# Designing a nanobody against a DUF2218 domain-containing protein

The starting design is a 122-residue nanobody (VHH) for which modelling finds no reliable position on its target, a DUF2218 domain-containing protein from Gammaproteobacteria. Every structure and binding outcome described here is computed, not measured.

Target sequence: MKYAITYIETEKASKYLSVLCRHFSRKVAATWNEAHGEINFPVGRCMMIVNDNELLIECRSKDEEQLEKQQTIIDSHLHLFSRREPIEAVWQYSTQPARVVTN

Starting design: EVQLQASGGGFVQPGGSLRLSCAASGSTFSDDIMGWFRQAPGKEREFVSAIDGDGGDDSYYADSVKGRFTISRDNSKNTVYLQMNSLRAEDTATYYCAPIPFFGPINSYDYWGQGTQVTVSS

Backbone model:
């Protein structure tokens, strides 16, 4: 498994989680509330956690190619939804999940 | 699948106005984020505007049209509108509507249809 993880600081963390999950739930299985979200793309699983003003996004895929596809989907849609607020998603790559998500 | 018909284009003088319509059929319109895109001859297709579905009330605009164009929707008619004011020659293009794609970049080609021509010329 390959992981890409980003932490985004924003007062709209819960809004972005909800907008993303709602949008994708039209085509793929997604479950969410104001603090946790999961989207099951064909190319992998995206999990989100809101903690205060922090949005954690973890993409998990079988390989690097599928991981890049998932990241591109998330980045482009997040950029659209946050157009009035400059958001800089910096992705960190790992073969291990984020500790917060695994619990 | 999704059937989208953009209309309302035409020939207009600089400074004029047009209102584009995009009617959807065969899809669940009210939850989709709907977008307007345009393509001038010899140029790549570009984002113009988008509007949230139910549960959202945000609208989004490209910098080149901000303040001049207004997007809106009428979910009872499964229709999205683009009110275009203060039109300029550089707004000349074929205008397309599409839902924001699920599995690719926001300007993916899969749902474009024929579009509607807007020509701004003196």
């Amino acid at each position: 498994m390959k992981y890409a993880i980003t932490y985004i600081e924003t007062e709209k963390a819960s809004k972005y989680l909800s907008v993303l999950c709602r949008h994708f739930s039209r085509k793929v299985a997604a479950t969410w509330n104001e603090a946790h979200g999961e989207i099951n793309f064909p190319v992998g699983r995206c999990m989100m956690i809101v903690n205060d003003n922090e949005l954690l996004i973890e993409c998990r895929s079988k390989d690097e190619e599928q991981l890049e596809k998932q990241q591109t989907i998330i980045d482009s849609h997040l950029h659209l939804f946050s157009r009035r607020e400059p958001i800089e998603a910096v992705w960190q790559y790992s073969t291990q999940p984020a500790r917060v998500v695994t619990n | 699948e999704v059937q989208l018909q953009a209309s309302g284009g035409g020939f207009v003088q600089p400074g004029g106005s047009l209102r584009l319509s995009c009617a959807a059929s065969g899809s669940t319109f009210s939850d989709d984020i709907m977008g307007w895109f345009r393509q001038a001859p010899g140029k790549e297709r570009e984002f113009v505007s988008a509007i949230d579905g139910d549960g959202g009330d945000d609208s989004y605009y490209a910098d080149s049209v901000k303040g001049r164009f207004t997007i809106s929707r009428d979910n009872s008619k499964n229709t999205v509108y683009l009110q275009m004011n203060s039109l300029r020659a550089e707004d000349t293009a074929t205008y397309y509507c599409a839902p924001i794609p699920f599995f690719g970049p926001i300007n993916s080609y899969d749902y474009w249809g024929q579009g509607t021509q807007v020509t701004v010329s003196s």

Residues are numbered sequentially along each chain, not by an antibody scheme. Mutations are always in the binder, and each variant is built on and compared with the best design so far.

## 1. I33F + F102Y + I106E

The predicted outcome for I33F + F102Y + I106E is a loss of affinity. The variant puts an aromatic ring in CDR1 and adds a hydroxyl and a negative charge to CDR3. Neither it nor the starting design docks reliably, so no contacts explain the loss.

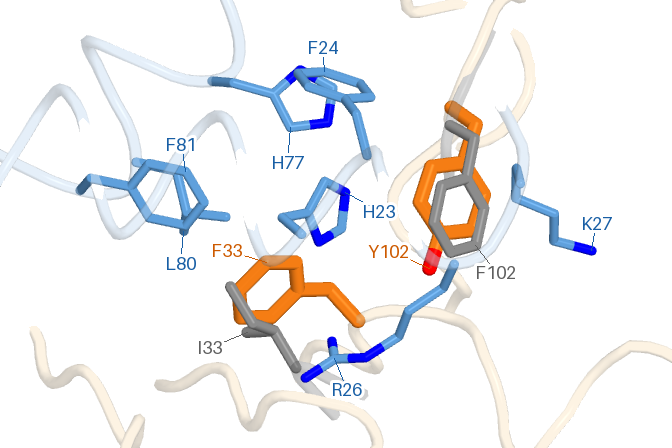
F102Y and I33F near target His23, Arg26, Lys27 and Phe81, with old side chains in gray, new ones in orange and target residues in blue. The close-ups each come from a single predicted structure, whose polar contacts are dashed; the text goes by what most predictions agree on, which may be fewer bonds.

## 2. D54N + F102W + I106L

With D54N + F102W + I106L, the binder is predicted to be about level with the starting design. It does take up a defined position. In CDR2, Asn54 rests against target Arg26. In CDR3, Trp102 lies against target His23, Phe24, Arg26 and Lys27, and Leu106 touches target Ser76. These contacts bring no clear advantage, and the starting design is kept.

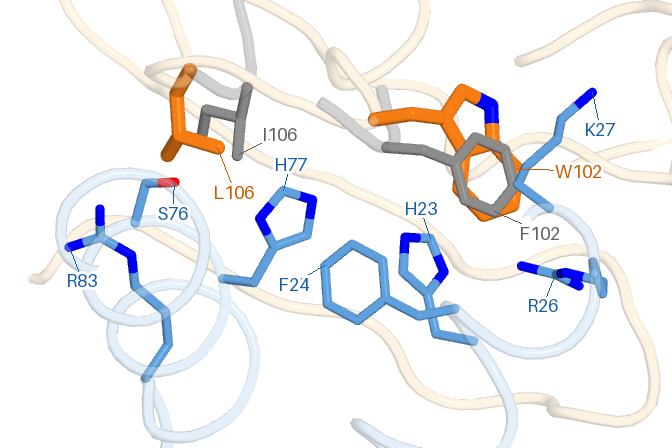
F102W and I106L with target His23, Phe24, Arg26, Lys27 and Ser76.

## 3. P105T + I106S

It would seem from the modelling that P105T + I106S lowers affinity. Two nonpolar CDR3 residues give way to small hydroxyl-bearing ones, which may make the loop floppier and harder to bury. With no settled pose before or after, that remains a guess.

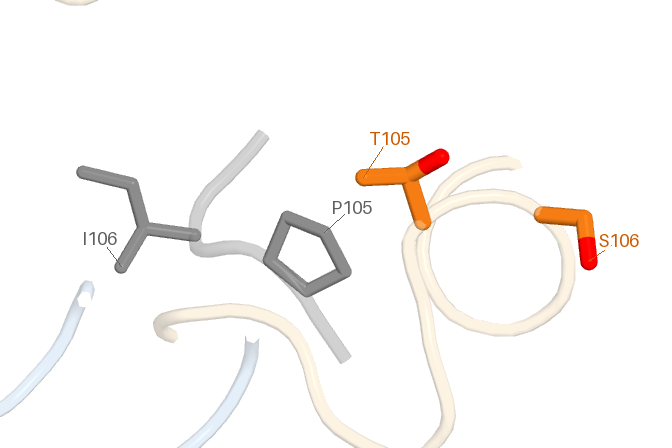
I106S and P105T, with the old binder laid onto the new pose and no target residue close enough to draw.

## 4. F102Y + F103Y + I106V

Relative to the starting design, F102Y + F103Y + I106V makes the predicted interaction much stronger. CDR3 now has a defined seat. Tyr102 lies against target His23, Arg26 and Lys27. Tyr103 hydrogen-bonds to the backbone of target Lys27 and packs against that residue, Val28 and Pro42. Val106 sits on target Ser76, His77 and Leu80, with a backbone hydrogen bond to Ser76.

Tyrosine plausibly suits this patch because its ring can cover the long stems of arginine and lysine while its hydroxyl tolerates polar surroundings. No single mutation can take the credit, and F102Y was also part of variant 1. All three are carried forward.

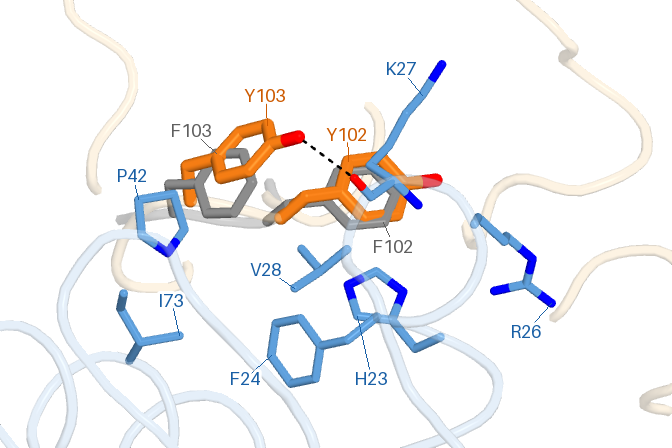
F102Y and F103Y with target His23, Arg26, Lys27, Val28 and Pro42.

## 5. I100L + G104N

The I100L + G104N mutations are predicted to boost affinity. In CDR3, Ile100 touched target His23 and Leu80, whereas Leu100 meets Leu80 and Phe81. Branching farther from the backbone may fit this hydrophobic pair better.

Asn104 only grazes target Lys69, Ile73 and His77, much as glycine grazed the last two. Its neighbor Pro105 gains contact with target Ile73, so the loop may have shifted slightly. Both mutations join the best design so far.

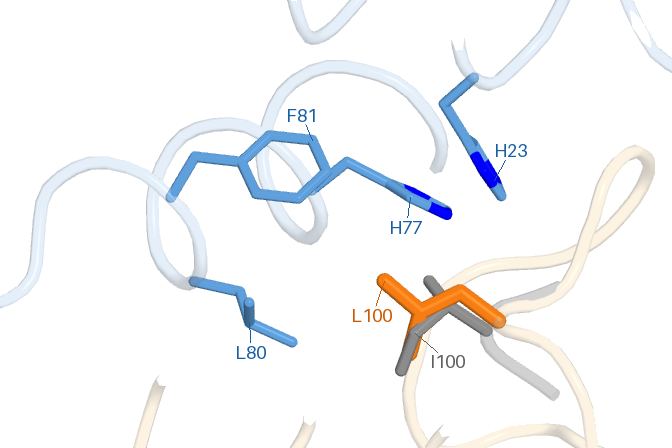
I100L with target His23, His77, Leu80 and Phe81.

## 6. D32M + P101L

Variant D32M + P101L, modelled against the target, shows a large loss in affinity. It has no dependable pose. Asp32 in CDR1 formed a salt bridge with target Arg26, which methionine cannot make. The backbone of Pro101 hydrogen-bonded to target His23 and His77, and the proline ring may have held it in the right shape. Either change could be responsible.

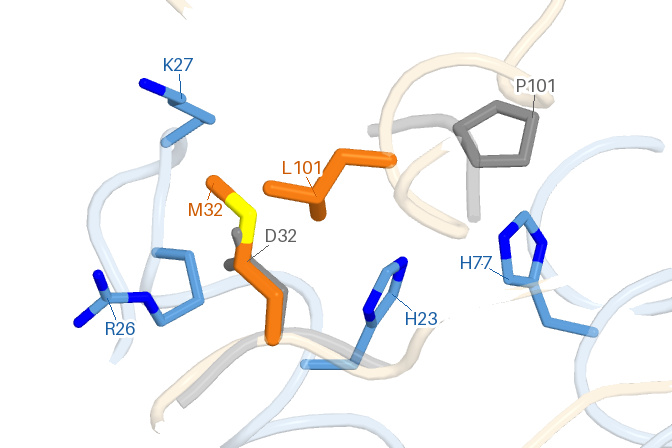
P101L and D32M laid onto the earlier design's pose, with target His23, Arg26, Lys27 and His77.

## 7. Y103K + P105L

For Y103K + P105L, the prediction is a steep drop in affinity. The binder no longer settles on the target. Lysine removes the ring that covered target Lys27, Val28 and Pro42, along with the hydroxyl, and brings positive charge to an already basic patch. Leu105 is still nonpolar but lacks the rigidity of the proline that rested on target Thr72 and Ile73.

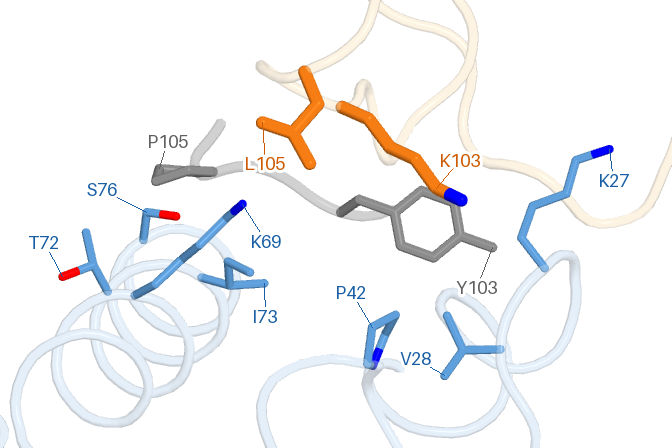
Y103K and P105L laid onto the earlier design's pose, with target Lys27, Val28, Pro42, Thr72 and Ile73.

## 8. D58Y + N104I + P105S

With D58Y + N104I + P105S, the binder is expected to be far looser than the best design so far. Its placement becomes uncertain. Tyrosine cannot keep the salt bridge from Asp58 in CDR2 to target Lys15. In CDR3, a branched hydrophobe replaces the lightly engaged Asn104, and serine replaces the proline packed against target Thr72 and Ile73. The three effects cannot be separated.

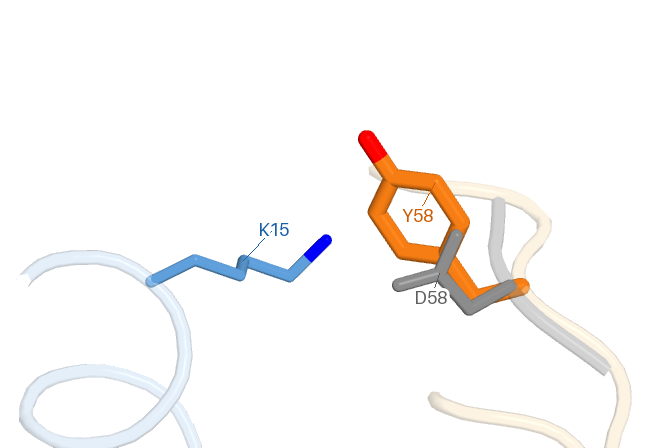
D58Y laid onto the earlier design's pose, with target Lys15.

## 9. L100M + N104Q

The models suggest that L100M + N104Q leaves affinity lower. The binder stays docked, but Met100 touches target His23 and Leu80, giving up leucine's contact with Phe81. Gln104 merely brushes target Ile73 and His77. Binder Asp58 gains a salt bridge to target Arg84, evidently without making up the difference. As in variant 5, the favored design is the one whose residue 100 reaches Phe81, though position 104 changes both times.

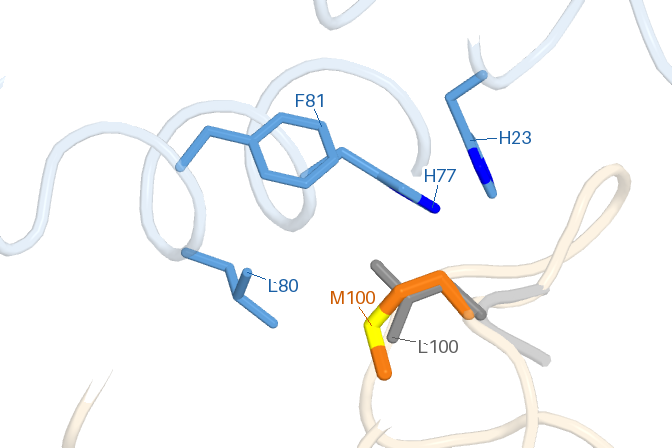
L100M with target His23, His77, Leu80 and Phe81.

## 10. D52E + D58R + Y102R

Relative to the best design so far, D52E + D58R + Y102R makes the computed interaction much weaker. No reliable pose remains. In CDR2, Asp52 paired with target Arg22 and Asp58 with target Lys15. Glu52 keeps its charge with a longer reach, but Arg58 reverses it. Arg102 adds another positive charge where tyrosine lay against target Arg26 and Lys27. Repulsion is a likely contributor.

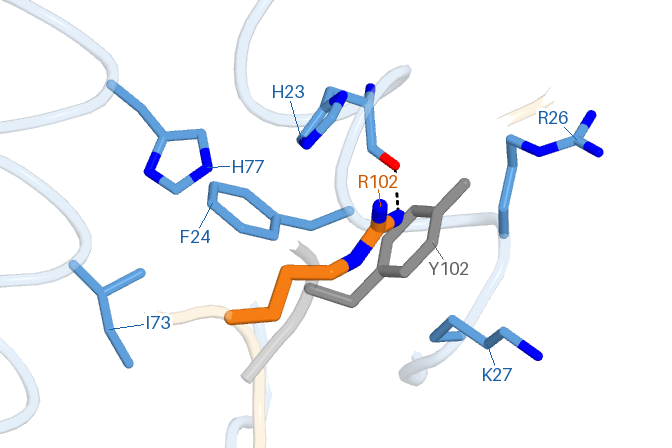
Y102R with target His23, Arg26 and Lys27.

## 11. D31Y + L100E

The D31Y + L100E mutations are predicted to compromise affinity severely. The model cannot place this variant with confidence. Asp31 in CDR1 both packed against target Arg26 and formed a salt bridge with it, and tyrosine gives up the charge. Glu100 would bring a carboxylate against target Leu80 and Phe81, where shedding its water is probably costly.

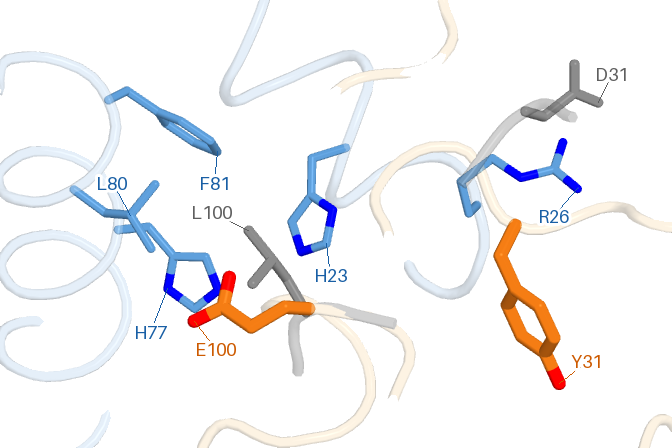
L100E and D31Y laid onto the earlier design's pose, with target Arg26, Leu80 and Phe81.

## 12. D58E + Y109P

Variant D58E + Y109P, modelled against the target, shows a gain in affinity. Where Asp58 paired with target Lys15, the longer Glu58 forms salt bridges with target Arg83 and Arg84. Beside it, binder Ser59 gains a backbone hydrogen bond to Arg83, and framework Tyr60 packs against the same arginine. Binder Leu100 also picks up target His23.

Position 109 in CDR3 has no steady target contact as tyrosine or proline. The contacts therefore point toward Glu58, though Pro109 could help by shaping the loop. Both are carried forward.

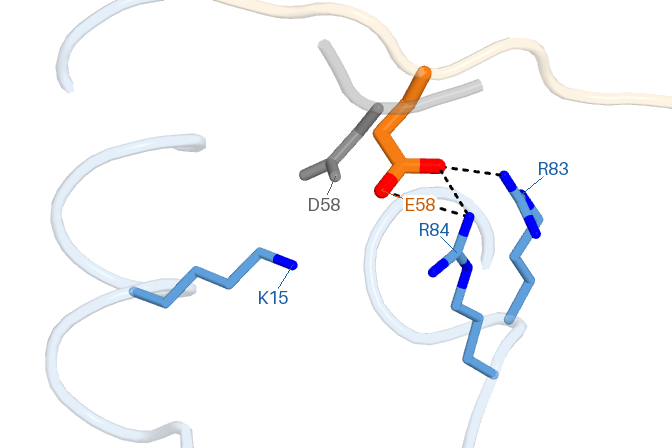
D58E with target Lys15, Arg83 and Arg84.

## 13. P101R + Y102K

The predicted result of P101R + Y102K is a large loss of affinity. The defined pose disappears. Two flexible, positive residues replace the proline whose backbone bonded to target His23 and His77 and the tyrosine that covered target His23, Arg26 and Lys27. Lost loop shape and repulsion are both plausible causes.

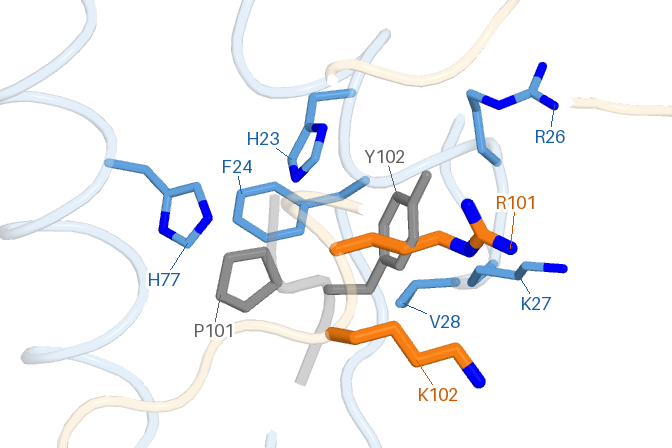
Y102K and P101R laid onto the earlier design's pose, with target His23, Arg26, Lys27 and His77.

## 14. I33F + N104G + V106M

With I33F + N104G + V106M, the binder is predicted to be far looser than the best design so far. It still docks, but differently in detail. Ile33 touched target His23 and Phe81, while Phe33 meets Leu80 and Phe81. Met106 keeps valine's packing on target Ser76, His77 and Leu80 but loses the backbone hydrogen bond. Gly104 makes only glancing contact.

Binder Leu100 loses target His23 and His77, and binder Ser59 loses its bond to target Arg83. The larger side chains may be nudging their neighbors out of place.

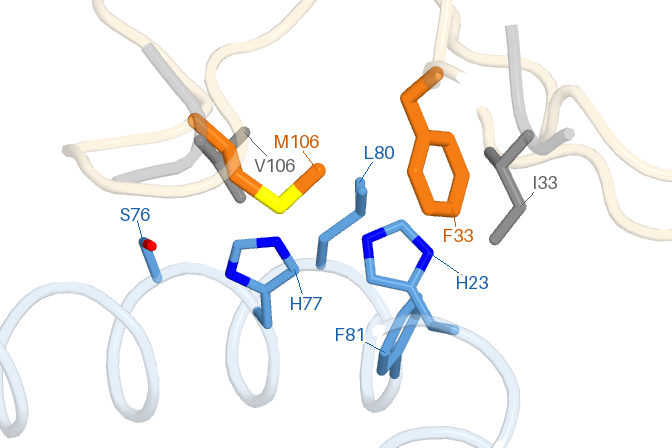
V106M and I33F with target His23, Ser76, His77, Leu80 and Phe81.

## 15. G55I + P101A + P105K

It would seem from the predictions that G55I + P101A + P105K leaves affinity much lower. The binder finds no consistent position. Gly55 in CDR2 only skimmed target Arg22, and isoleucine adds bulk there. CDR3 loses the prolines that met target His23 and His77 (Pro101) and Thr72 and Ile73 (Pro105). Alanine and lysine restrain the backbone less, which may unsettle the loop.

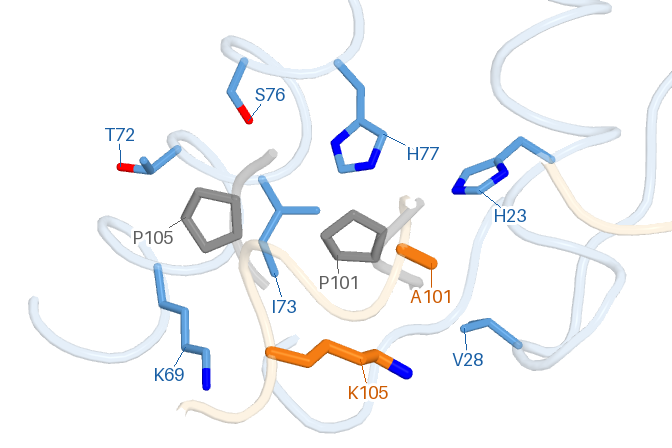
P101A and P105K laid onto the earlier design's pose, with target His23, Thr72, Ile73 and His77.

## 16. D31N + Y102W

Relative to the best design so far, D31N + Y102W makes the predicted interaction far weaker. Although both changes look conservative, the pose is no longer reliable. Asn31 keeps aspartate's size but cannot form its salt bridge to target Arg26. Trp102 puts a larger ring where tyrosine met target His23, Arg26 and Lys27. Tryptophan did fit there in variant 2, so the lost charge is a reasonable suspect, but the surrounding loop differs.

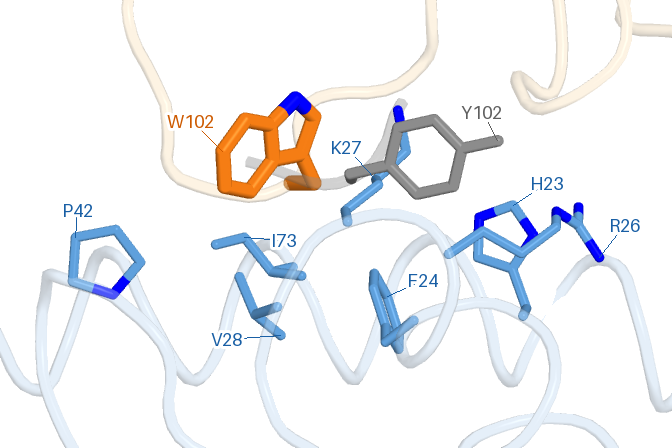
Y102W with target His23, Phe24, Arg26 and Lys27.

## 17. I33P + N104G

The I33P + N104G mutations are expected to cut affinity sharply. The binder remains docked, but Pro33 touches target Arg26 in place of isoleucine's partners, His23 and Phe81. Gly104 grazes target Ile73 and His77. Binder Leu100 loses target His77, and binder Pro105 loses target Ile73.

That Ile73 contact first appeared along with Asn104 in variant 5, hinting that asparagine supports the loop's shape. Both returns to glycine also change position 33, so this is not established.

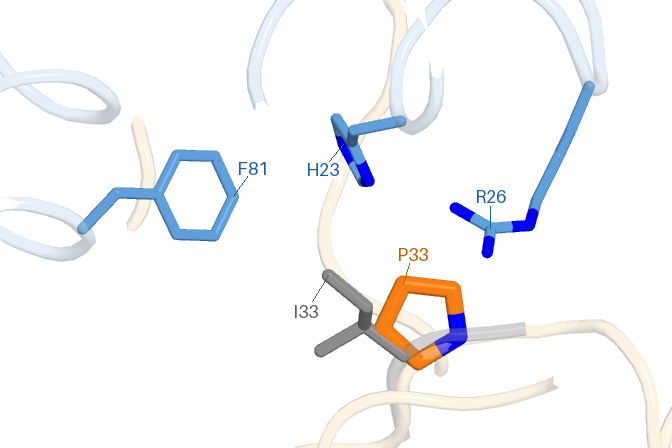
I33P with target His23, Arg26 and Phe81.

## The final design

The best design overall is variant 12, which carries D58E + I100L + F102Y + F103Y + G104N + I106V + Y109P. It is predicted to bind far better than the starting design, with a confidently modelled interface.

Final sequence: EVQLQASGGGFVQPGGSLRLSCAASGSTFSDDIMGWFRQAPGKEREFVSAIDGDGGDESYYADSVKGRFTISRDNSKNTVYLQMNSLRAEDTATYYCAPLPYYNPVNSPDYWGQGTQVTVSS

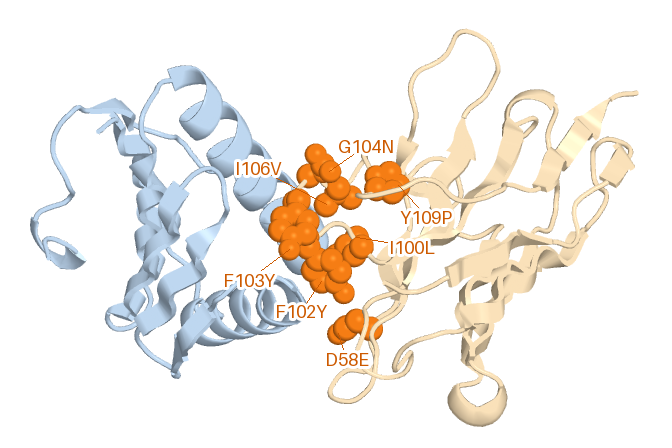
The whole final complex, with the target in pale blue, the binder in pale orange and the side chains that differ from the start as orange spheres.

## What this target wants from a binder

The predictions favor a binder that covers a largely helical surface with nonpolar and aromatic residues and meets the surrounding arginines with acids. Since mutations always came in groups, each preference is an inference.

CDR3 carries most of the interface. The models favor leucine at 100, against target His23, His77, Leu80 and Phe81, and a compact valine at 106, by target Ser76. Tyrosines at 102 and 103 cover the stretch around target Lys27. Prolines at 101 and 105 probably hold the loop in shape, and Asn104 may assist. Binder Ile33 and framework Phe47 and Tyr60 complete the packing around target Leu80 and Phe81.

Around this core, the predictions favor Asp31 and Asp32 for target Arg26, and Glu58 for target Arg83 and Arg84.

Designs fare worse in the models when they lose those acids, add positive charge to CDR3, replace Pro101 or Pro105, put glutamate at 100 or 106, or exchange Ile33 for phenylalanine or proline.